Side-chain changes in a minibinder against a peptidase S74 domain-containing protein

The target is a peptidase S74 domain-containing protein from Paenibacillus, possibly a single domain of it.

Target sequence: MYVMYNEESPKIGDVQVIMSQVRPEQEVPNIIHTDAELSEPLAIPGMVADLKINLEEGTFFYDYHAIDTLESRVSALQQENAELNQTIGNLILESANDKATISSLEDTVGSLLLEVATLKGGE

Starting binder sequence: SLNMPAYDLEYLLNNPDATPEDFGPFGKDPEFARLFRRFRAAAGDPAARERLYDRMVDAMIEILQQ

The two are predicted to dock like this:
């Protein structure tokens, strides 16, 4: 069989298409001929099997990873959104407290300036 | 029999329920999708199907080399 792949590393191909035959001019580097047996992946709950080929041996293997569904992506983004909103809320509270402190300091400076002016005028 | 139809080009081409989407990124290519439709329409014409098969393989090679 002929295996069309994307090179993932010098030794690993990410299998894209399997064909029974190709013409000689179609034997480009991204297509490898192999007689290796292709078996079904293990059925592992919650996992997706990606078909790979060992480019040195010409043998197939599977790379298993957790299902990356739209629903799992939405859940993760919703959690991140909630955490960001909490951070923003905390920052807003800190800003309000800082503004109150600045206002108090401004009042104090204003009172001191008035006091200085009073002392100079009574001299 | 093999239980890996998602990778088998000949299986997909001869599956009456197949759509361009079954070919992943290749099915998104307008030229490949056009050749696929012509291949399906050439039922009963083995010589035309053989030529279209070759052109589809060429298109896939070109897509991979981009």
């Amino acid at each position: 069989m002929y295996v069309m792949y994307n090179e993932e590393s010098p030794k690993i191909g990410d299998v894209q298409v399997i064909m029974s035959q190709v013409r000689p001019e179609q034997e480009v580097p991204n297509i490898i001929h192999t007689d290796a047996e292709l078996s079904e992946p293990l059925a592992i709950p919650g996992m997706v099997a990606d078909l790979k080929i060992n480019l040195e041996e010409g043998t197939f293997f599977y790379d298993y990873h957790a299902i990356d569904t739209l629903e799992s992506r939405v859940s993760a983004l919703q959690q991140e959104n909630a955490e960001l909103n909490q951070t923003i809320g905390n920052l807003i509270l800190e800003s309000a407290n800082d503004k109150a402190t600045i206002s108090s300091l401004e009042d104090t400076v204003g009172s001191l300036l008035l006091e200085v002016a009073t002392l100079k005028g009574g001299e | 029999s093999l239980n890996m139809p998602a990778y088998d080009l000949e299986y997909l081409l001869n599956n009456p329920d197949a759509t361009p989407e079954d070919f992943g990124p290749f099915g998104k290519d307008p030229e490949f999708a056009r050749l696929f439709r012509r291949f399906r329409a050439a039922a009963g014409d083995p010589a035309a199907r053989e030529r279209l098969y070759d052109r589809m393989v060429d298109a896939m090679i070109e897509i991979l080399q981009q």

All structures and outcomes described here are computed predictions, and none has been tested experimentally.

The first step makes the binder changes P5S and E10D. Pro5 has no stable contact, while Glu10 hydrogen-bonds to target Ser20. The variant is a better predicted binder and becomes the template, the design on which further changes are made. The binder shifts: Ser5 hydrogen-bonds to the backbone of target Ala49 and Leu51, Tyr7 gains a backbone bond to target Gln16, and Asp10 rests against Ser20 while keeping its bonds. Serine offers a backbone NH that proline lacks, which may help, although neither change is isolated.

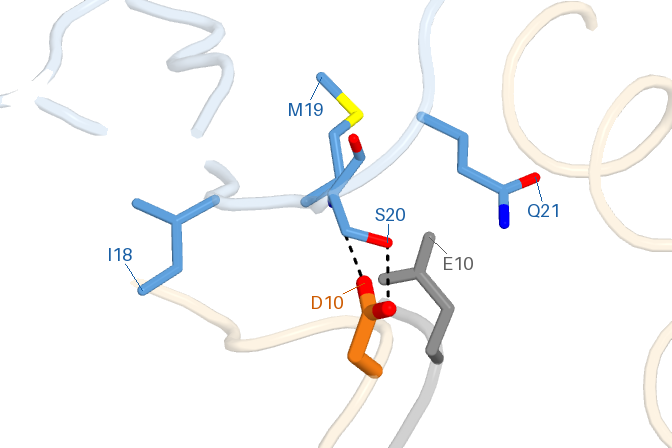
E10D beside target Met19 and Ser20, with the old side chain gray, the new one orange and target residues blue. Only one of the repeated predictions is pictured each time, with dashes for its possible hydrogen bonds; the text goes by what most predictions agree on, which may be fewer bonds.

Next come D8V and Y53K. Asp8, in the binder's opening loop, lies against target Ile18, and Tyr53, in helix 3, contacts target Ser20 and Gln21. The pair is predicted to weaken binding greatly. No reliable pose emerges, so the contacts cannot show which change is responsible.

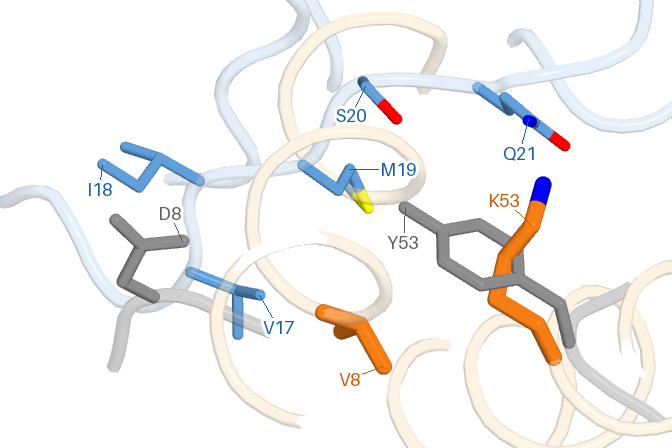
D8V and Y53K laid onto the template's pose, near target Ile18, Ser20 and Gln21.

S5V and L64Y replace the loop serine bonded to target Ala49 and Leu51 and a helix 3 leucine touching target Met4 and Gln16. This design underperforms in silico. Tyr64 finds hydrogen bonds to target Tyr5, Asn6 and Asn30, but Val5 has no lasting contact and binder Met60 leaves target Met4. The losses apparently outweigh the new bonds.

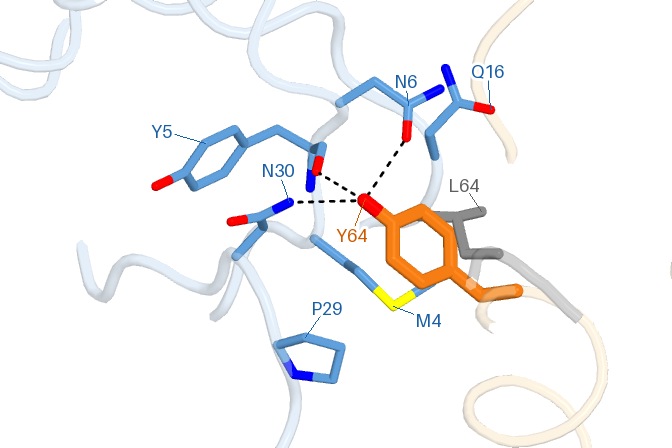
L64Y among target Met4, Tyr5, Asn6 and Asn30.

S5A removes the same serine's hydroxyl, while D54G removes a helix 3 salt bridge to target Arg23. Predicted binding is about the same, and the template stays. Ala5 loses the serine's contacts, and Gly54 keeps only a backbone bond to target Gln26. Neither the serine's bonds nor this salt bridge seems indispensable.

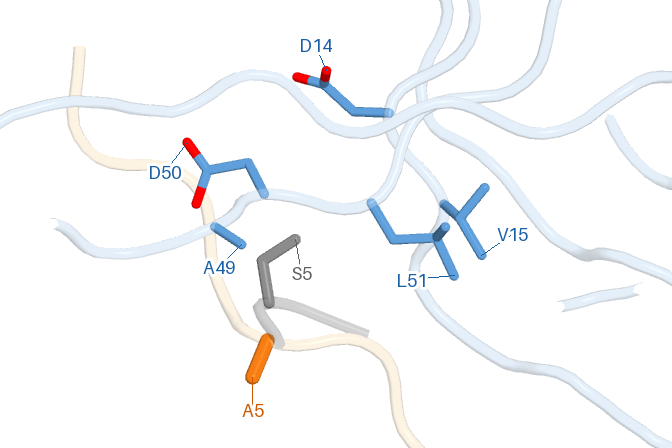
S5A near target Ala49, Asp50 and Leu51.

L64Y is then paired with E50D, altering the leucine on target Met4 and Gln16 and a glutamate that grazes target Gln21. The variant performs on a par with the template in silico and is not kept. Asp50 remains marginal, and Tyr64 again bonds to target Tyr5 and Asn6. The tyrosine thus looks tolerable, which points toward S5V as the earlier liability.

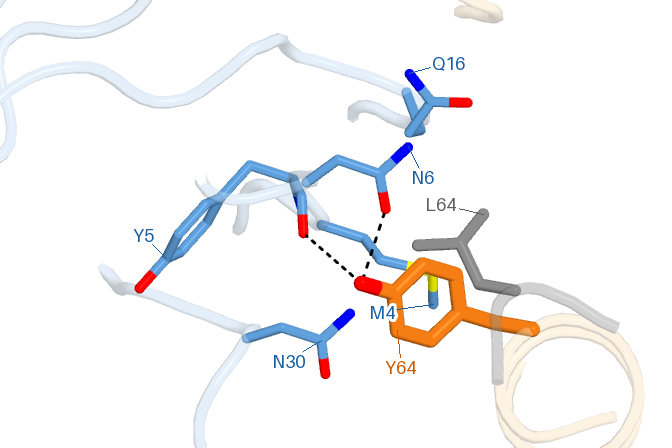
L64Y with target Met4, Tyr5, Asn6 and Gln16.

S5M and Y7W both alter the opening loop, where Ser5 bonds to target Ala49 and Leu51, and the Tyr7 backbone pairs with target Gln16 and Ile18. The result is a poorer predicted binder. Trp7 preserves the pairing, but Met5 finds no stable partner and binder Ala6 loses target Leu51, suggesting a less well seated loop.

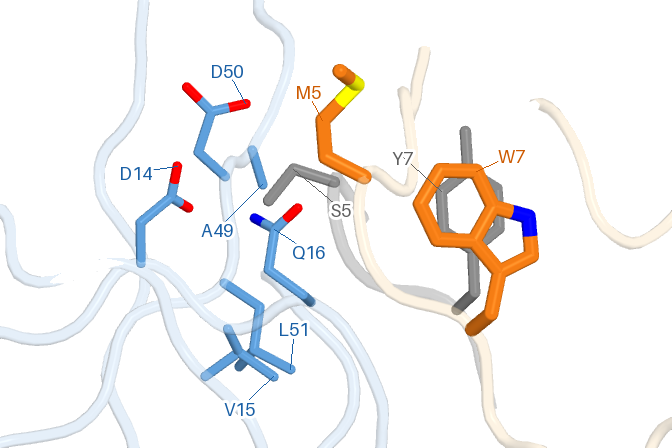
S5M and Y7W near target Val15, Gln16, Ala49 and Leu51.

The following step introduces F23M, at a loop position without a stable contact, and L64M, facing target Met4 and Gln16. It outperforms the template in silico, and both changes are carried forward. Met23 brushes target Val17, Met64 keeps the leucine's partners, and binder Tyr53 gains a hydrogen bond to target Ser20. Flexible methionines may fit more easily, but these small differences explain little.

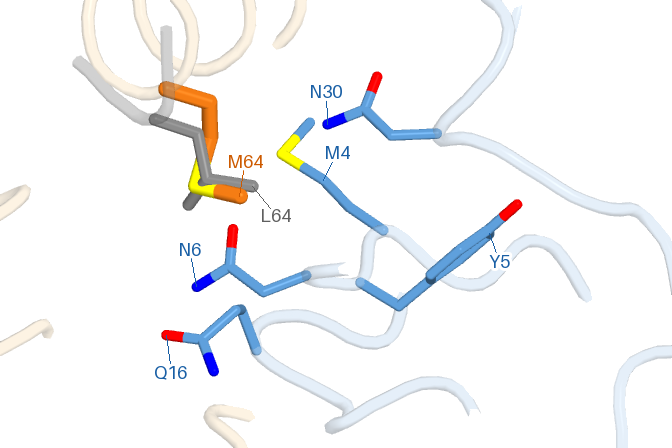
L64M beside target Met4 and Gln16.

R40H changes a helix 2 residue with no lasting target contact, and E50Q changes the glutamate at the edge of target Gln21. Together they are predicted to strengthen binding, and both enter the template. His40 remains out of contact, whereas Gln50 hydrogen-bonds to Gln21. Binder Tyr53 also gains a bond to the Gln21 backbone, and binder Phe26 meets target Gln16. An amide both donates and accepts hydrogen bonds, which may suit this polar loop, though R40H could also contribute.

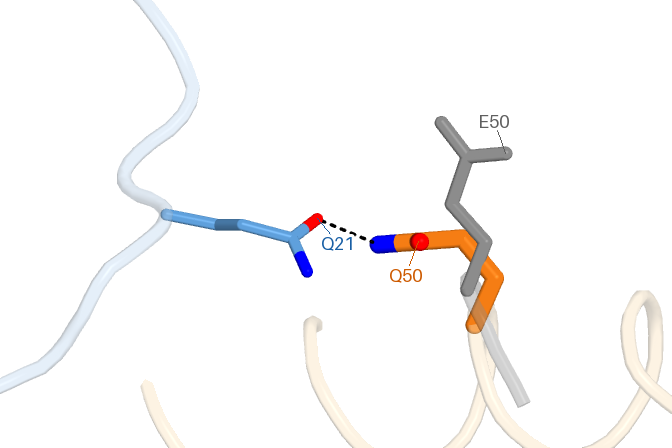
E50Q beside target Gln21.

D10W and V57S follow. Asp10, in helix 1, bonds to target Ser20 and touches Met19, while Val57, in helix 3, lies against target Met19 and Gln26. The variant is a far poorer predicted binder and cannot be placed with confidence. Plausibly, tryptophan cannot replace the aspartate's bonds, or serine covers Met19 poorly.

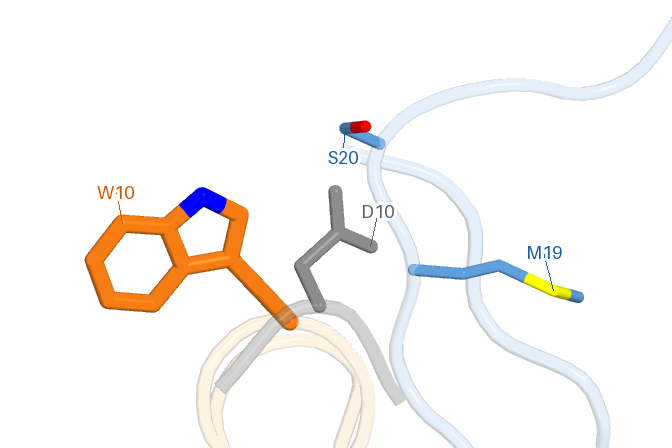
D10W laid onto the template's pose, beside target Met19 and Ser20.

F26W enlarges a loop residue resting on target Gln16 and Val17, and Y53N shortens the tyrosine bonded to target Ser20 and Gln21. The combination underperforms in silico. Trp26 additionally reaches target Met4, and Asn53 bonds to Gln21 but loses Ser20. Binder Val57 also leaves target Met19, and Met64 leaves Gln16, so the cost may be spread along helix 3.

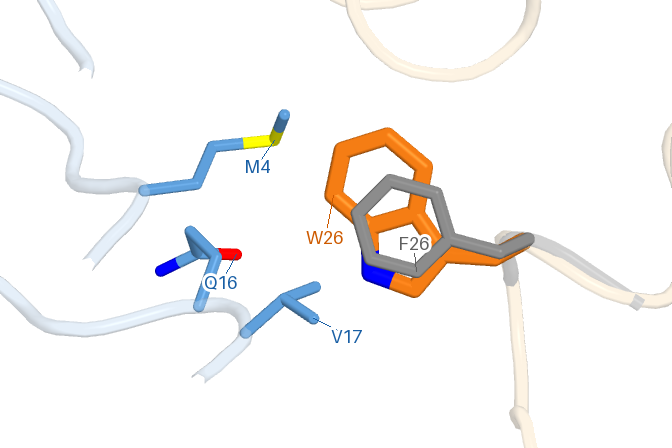
F26W with target Met4, Gln16 and Val17.

D8L and L9F alter neighbours: Asp8 touches target Ile18, while Leu9 pairs with the Ile18 backbone and lies against target Met19. Predicted binding weakens sharply, and no dependable pose remains. A bulkier ring at position 9 might disturb the pairing, but the effect of Leu8 cannot be separated from it.

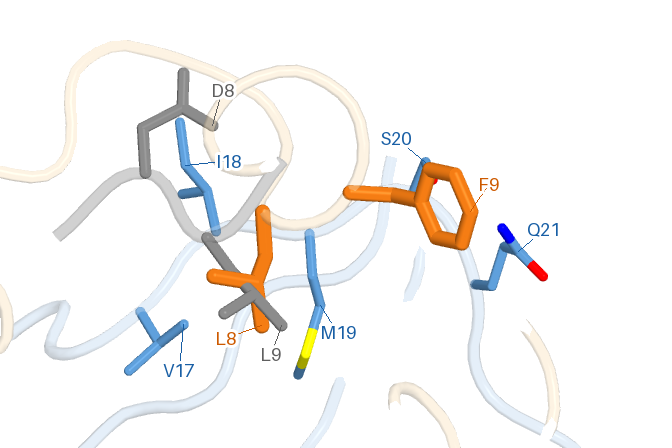
D8L and L9F laid onto the template's pose, along target Val17, Ile18 and Met19.

A6V and I61L keep two sites hydrophobic. Ala6, in the opening loop, sits on target Val15 and Leu51, and Ile61, in helix 3, on target Gln26, Val28 and Ile31. This is a poorer predicted binder. Val6 adds target Ile18, while Leu61 exchanges Gln26 and Val28 for target Met4 and Pro29. Shape, as well as hydrophobicity, probably matters at one or both sites.

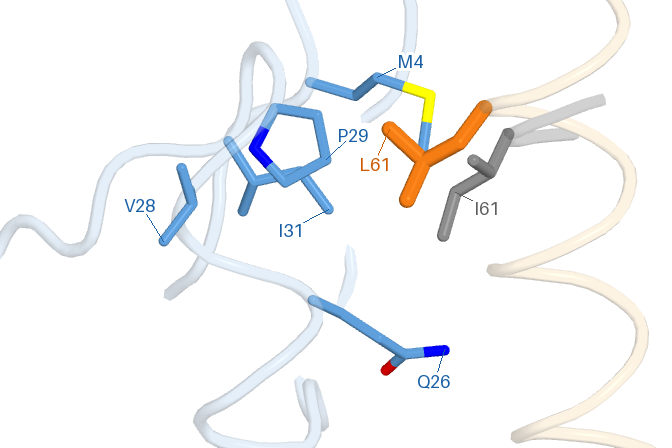
I61L among target Met4, Gln26, Val28, Pro29 and Ile31.

D54T and M64T replace the aspartate contacting target Arg23 and Gln26 and the methionine on target Met4 and Gln16. They are predicted to weaken binding. Thr54 touches Arg23 but loses the salt bridge and the Gln26 backbone bond, and Thr64 scarcely reaches the target. Since glycine was tolerated at 54, lost packing at 64 or threonine's modest helix propensity is a likelier cause than the missing charge.

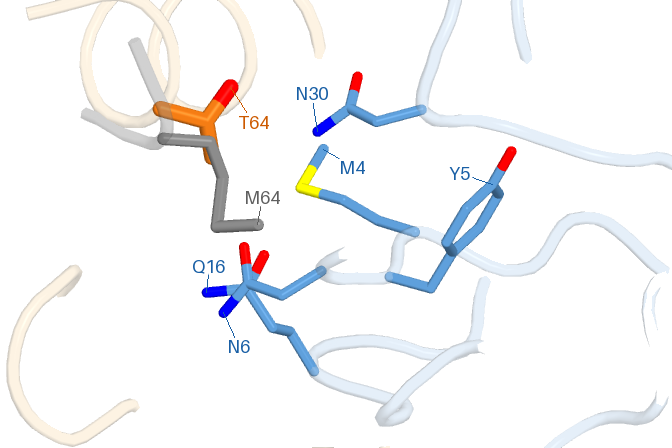
M64T near target Met4, Gln16 and Asn30.

S5Y and D58N act on the serine bonded to target Ala49 and Leu51 and on a helix 3 aspartate that engages target Arg23 and Gln26. Predicted binding hardly moves, and the template is retained. Binder Tyr5 lies against target Pro41 and Tyr62, while Ala6 loses its packing. Asn58 keeps Gln26 but gives up the salt bridge. The new aromatic contacts may offset these losses.

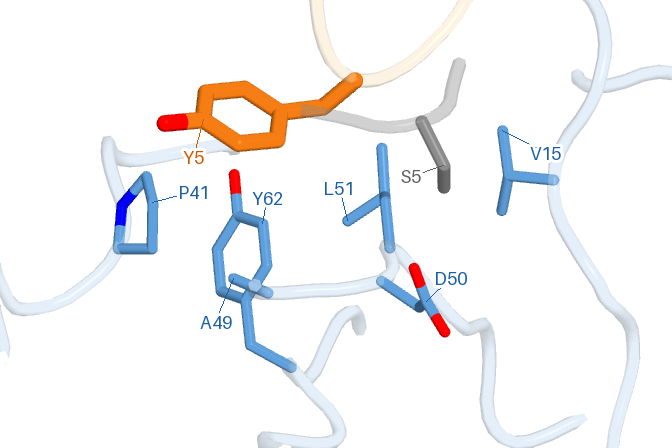
S5Y with target Pro41, Ala49, Leu51 and Tyr62.

M4Y and D8M change binder Met4, which only skims target Leu38 and nearby residues, and Asp8, on target Ile18. The variant is a comparable predicted binder and is not adopted. Tyr4 meets target Leu38 and Glu40, and Met8 spans Ile18 and Leu38. Position 8 evidently need not be charged, but the added packing brings no net gain.

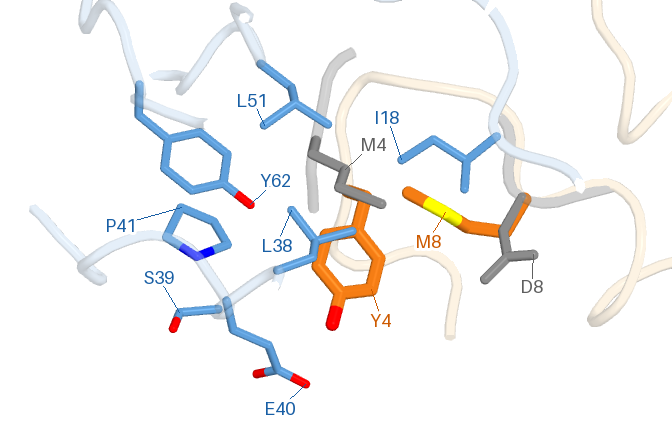
M4Y and D8M near target Ile18, Leu38 and Glu40.

S1K is combined with D8V; the terminal Ser1 lightly contacts target Glu40, and Asp8 rests on target Ile18. The design underperforms severely in silico, with no trustworthy pose. Both variants containing Val8 fare this way, suggesting that its branched side chain suits the loop poorly, although it is never tested alone.

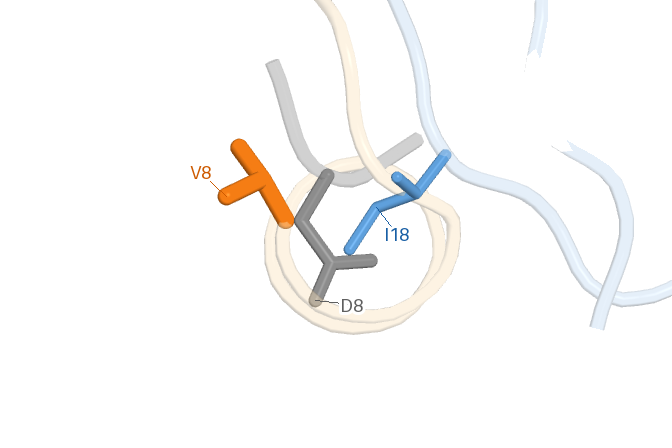
D8V laid onto the template's pose, beside target Ile18.

Y7F and D54S alter the tyrosine whose backbone pairs with target Gln16 and Ile18 and the aspartate bridging to target Arg23. Predicted binding is essentially unchanged, so the template stands. Phe7 keeps the pairing, which needs no hydroxyl, and Ser54 hydrogen-bonds to target Arg23 and Gln26. Again, the charge at 54 appears optional.

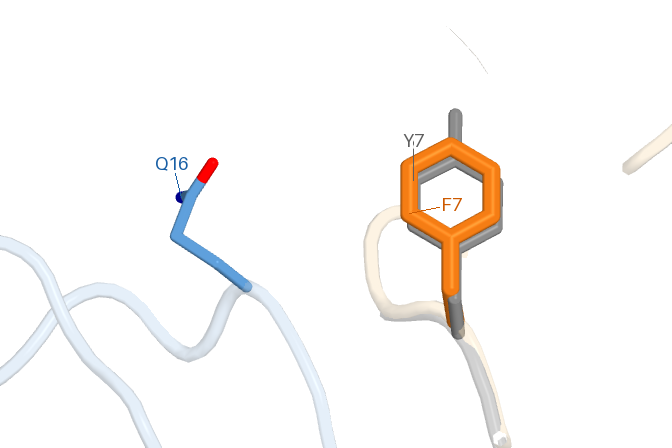
Y7F beside target Gln16.

S5P restores proline where serine bonds to target Ala49 and Leu51, and M64Q puts an amide where methionine touches target Met4 and Gln16. The result is a poorer predicted binder. Gln64 keeps that packing and bonds to target Tyr5, Asn6, Gln16 and Asn30, while Pro5 merely touches target Asp50. The new bonds may not repay the loop's lost bonds and the cost of taking an amide out of water.

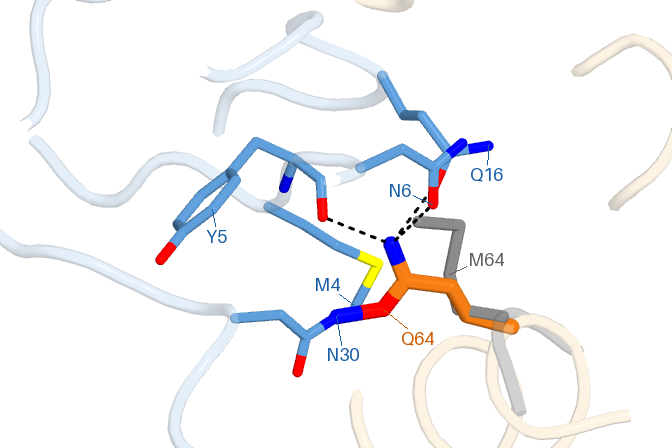
M64Q among target Met4, Tyr5, Asn6, Gln16 and Asn30.

D10L and M60F replace the aspartate bonded to target Ser20 and a helix 3 methionine lying on target Met4 and Val17. They are predicted to weaken binding greatly, leaving no reliable pose. Phe60 may crowd its site, but the parallel with D10W suggests that position 10 needs a side chain able to accept hydrogen bonds.

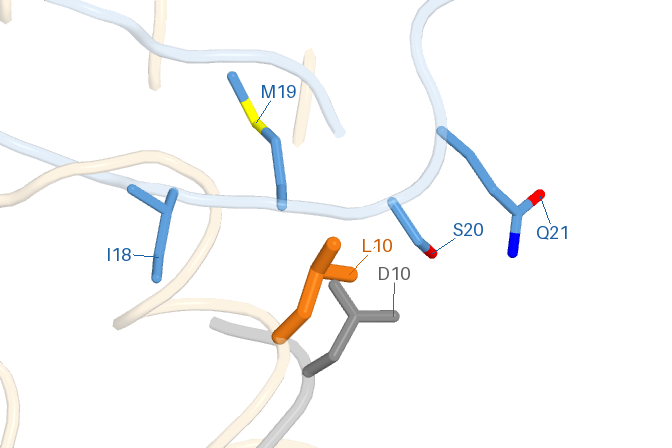
D10L laid onto the template's pose, near target Met19 and Ser20.

The best design carries P5S, E10D, F23M, R40H, E50Q and L64M. It is a far better predicted binder than the start, with a confidently modelled interface.

Final binder sequence: SLNMSAYDLDYLLNNPDATPEDMGPFGKDPEFARLFRRFHAAAGDPAARQRLYDRMVDAMIEIMQQ

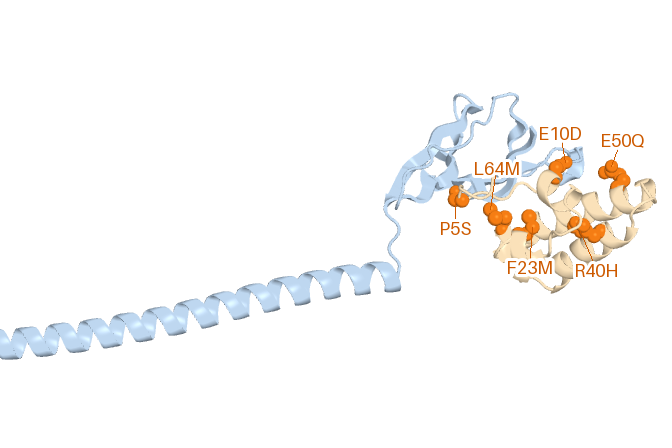
The whole final complex, with the target pale blue, the binder pale orange and side chains that differ from the start as orange spheres.

The predictions favor a binder whose backbone at positions 7 and 9 pairs with the target strand at Gln16 and Ile18, flanked by a small Ser5 near target Ala49 and an Asp10 bonded to target Ser20. Hydrophobic side chains at binder positions 6, 9, 26, 57, 60, 61 and 64 cover target Met4, Val15, Val17, Met19, Val28, Ile31 and Leu51. Binder Gln50 and Tyr53 supply hydrogen bonds to the target loop at Ser20 and Gln21, whereas either salt bridge to target Arg23, from Asp54 or Asp58, appears individually replaceable.

Because changes come in pairs, the cautions are inferences. The predictions disfavor bulky hydrophobic residues at binder position 10 and valine or leucine at 8 most strongly, and more tentatively proline, valine or methionine at 5, loss of the tyrosine at 53, reshaping at 6 or 61, and a short side chain at 64. They give little reward for extra contacts gained at the expense of existing ones.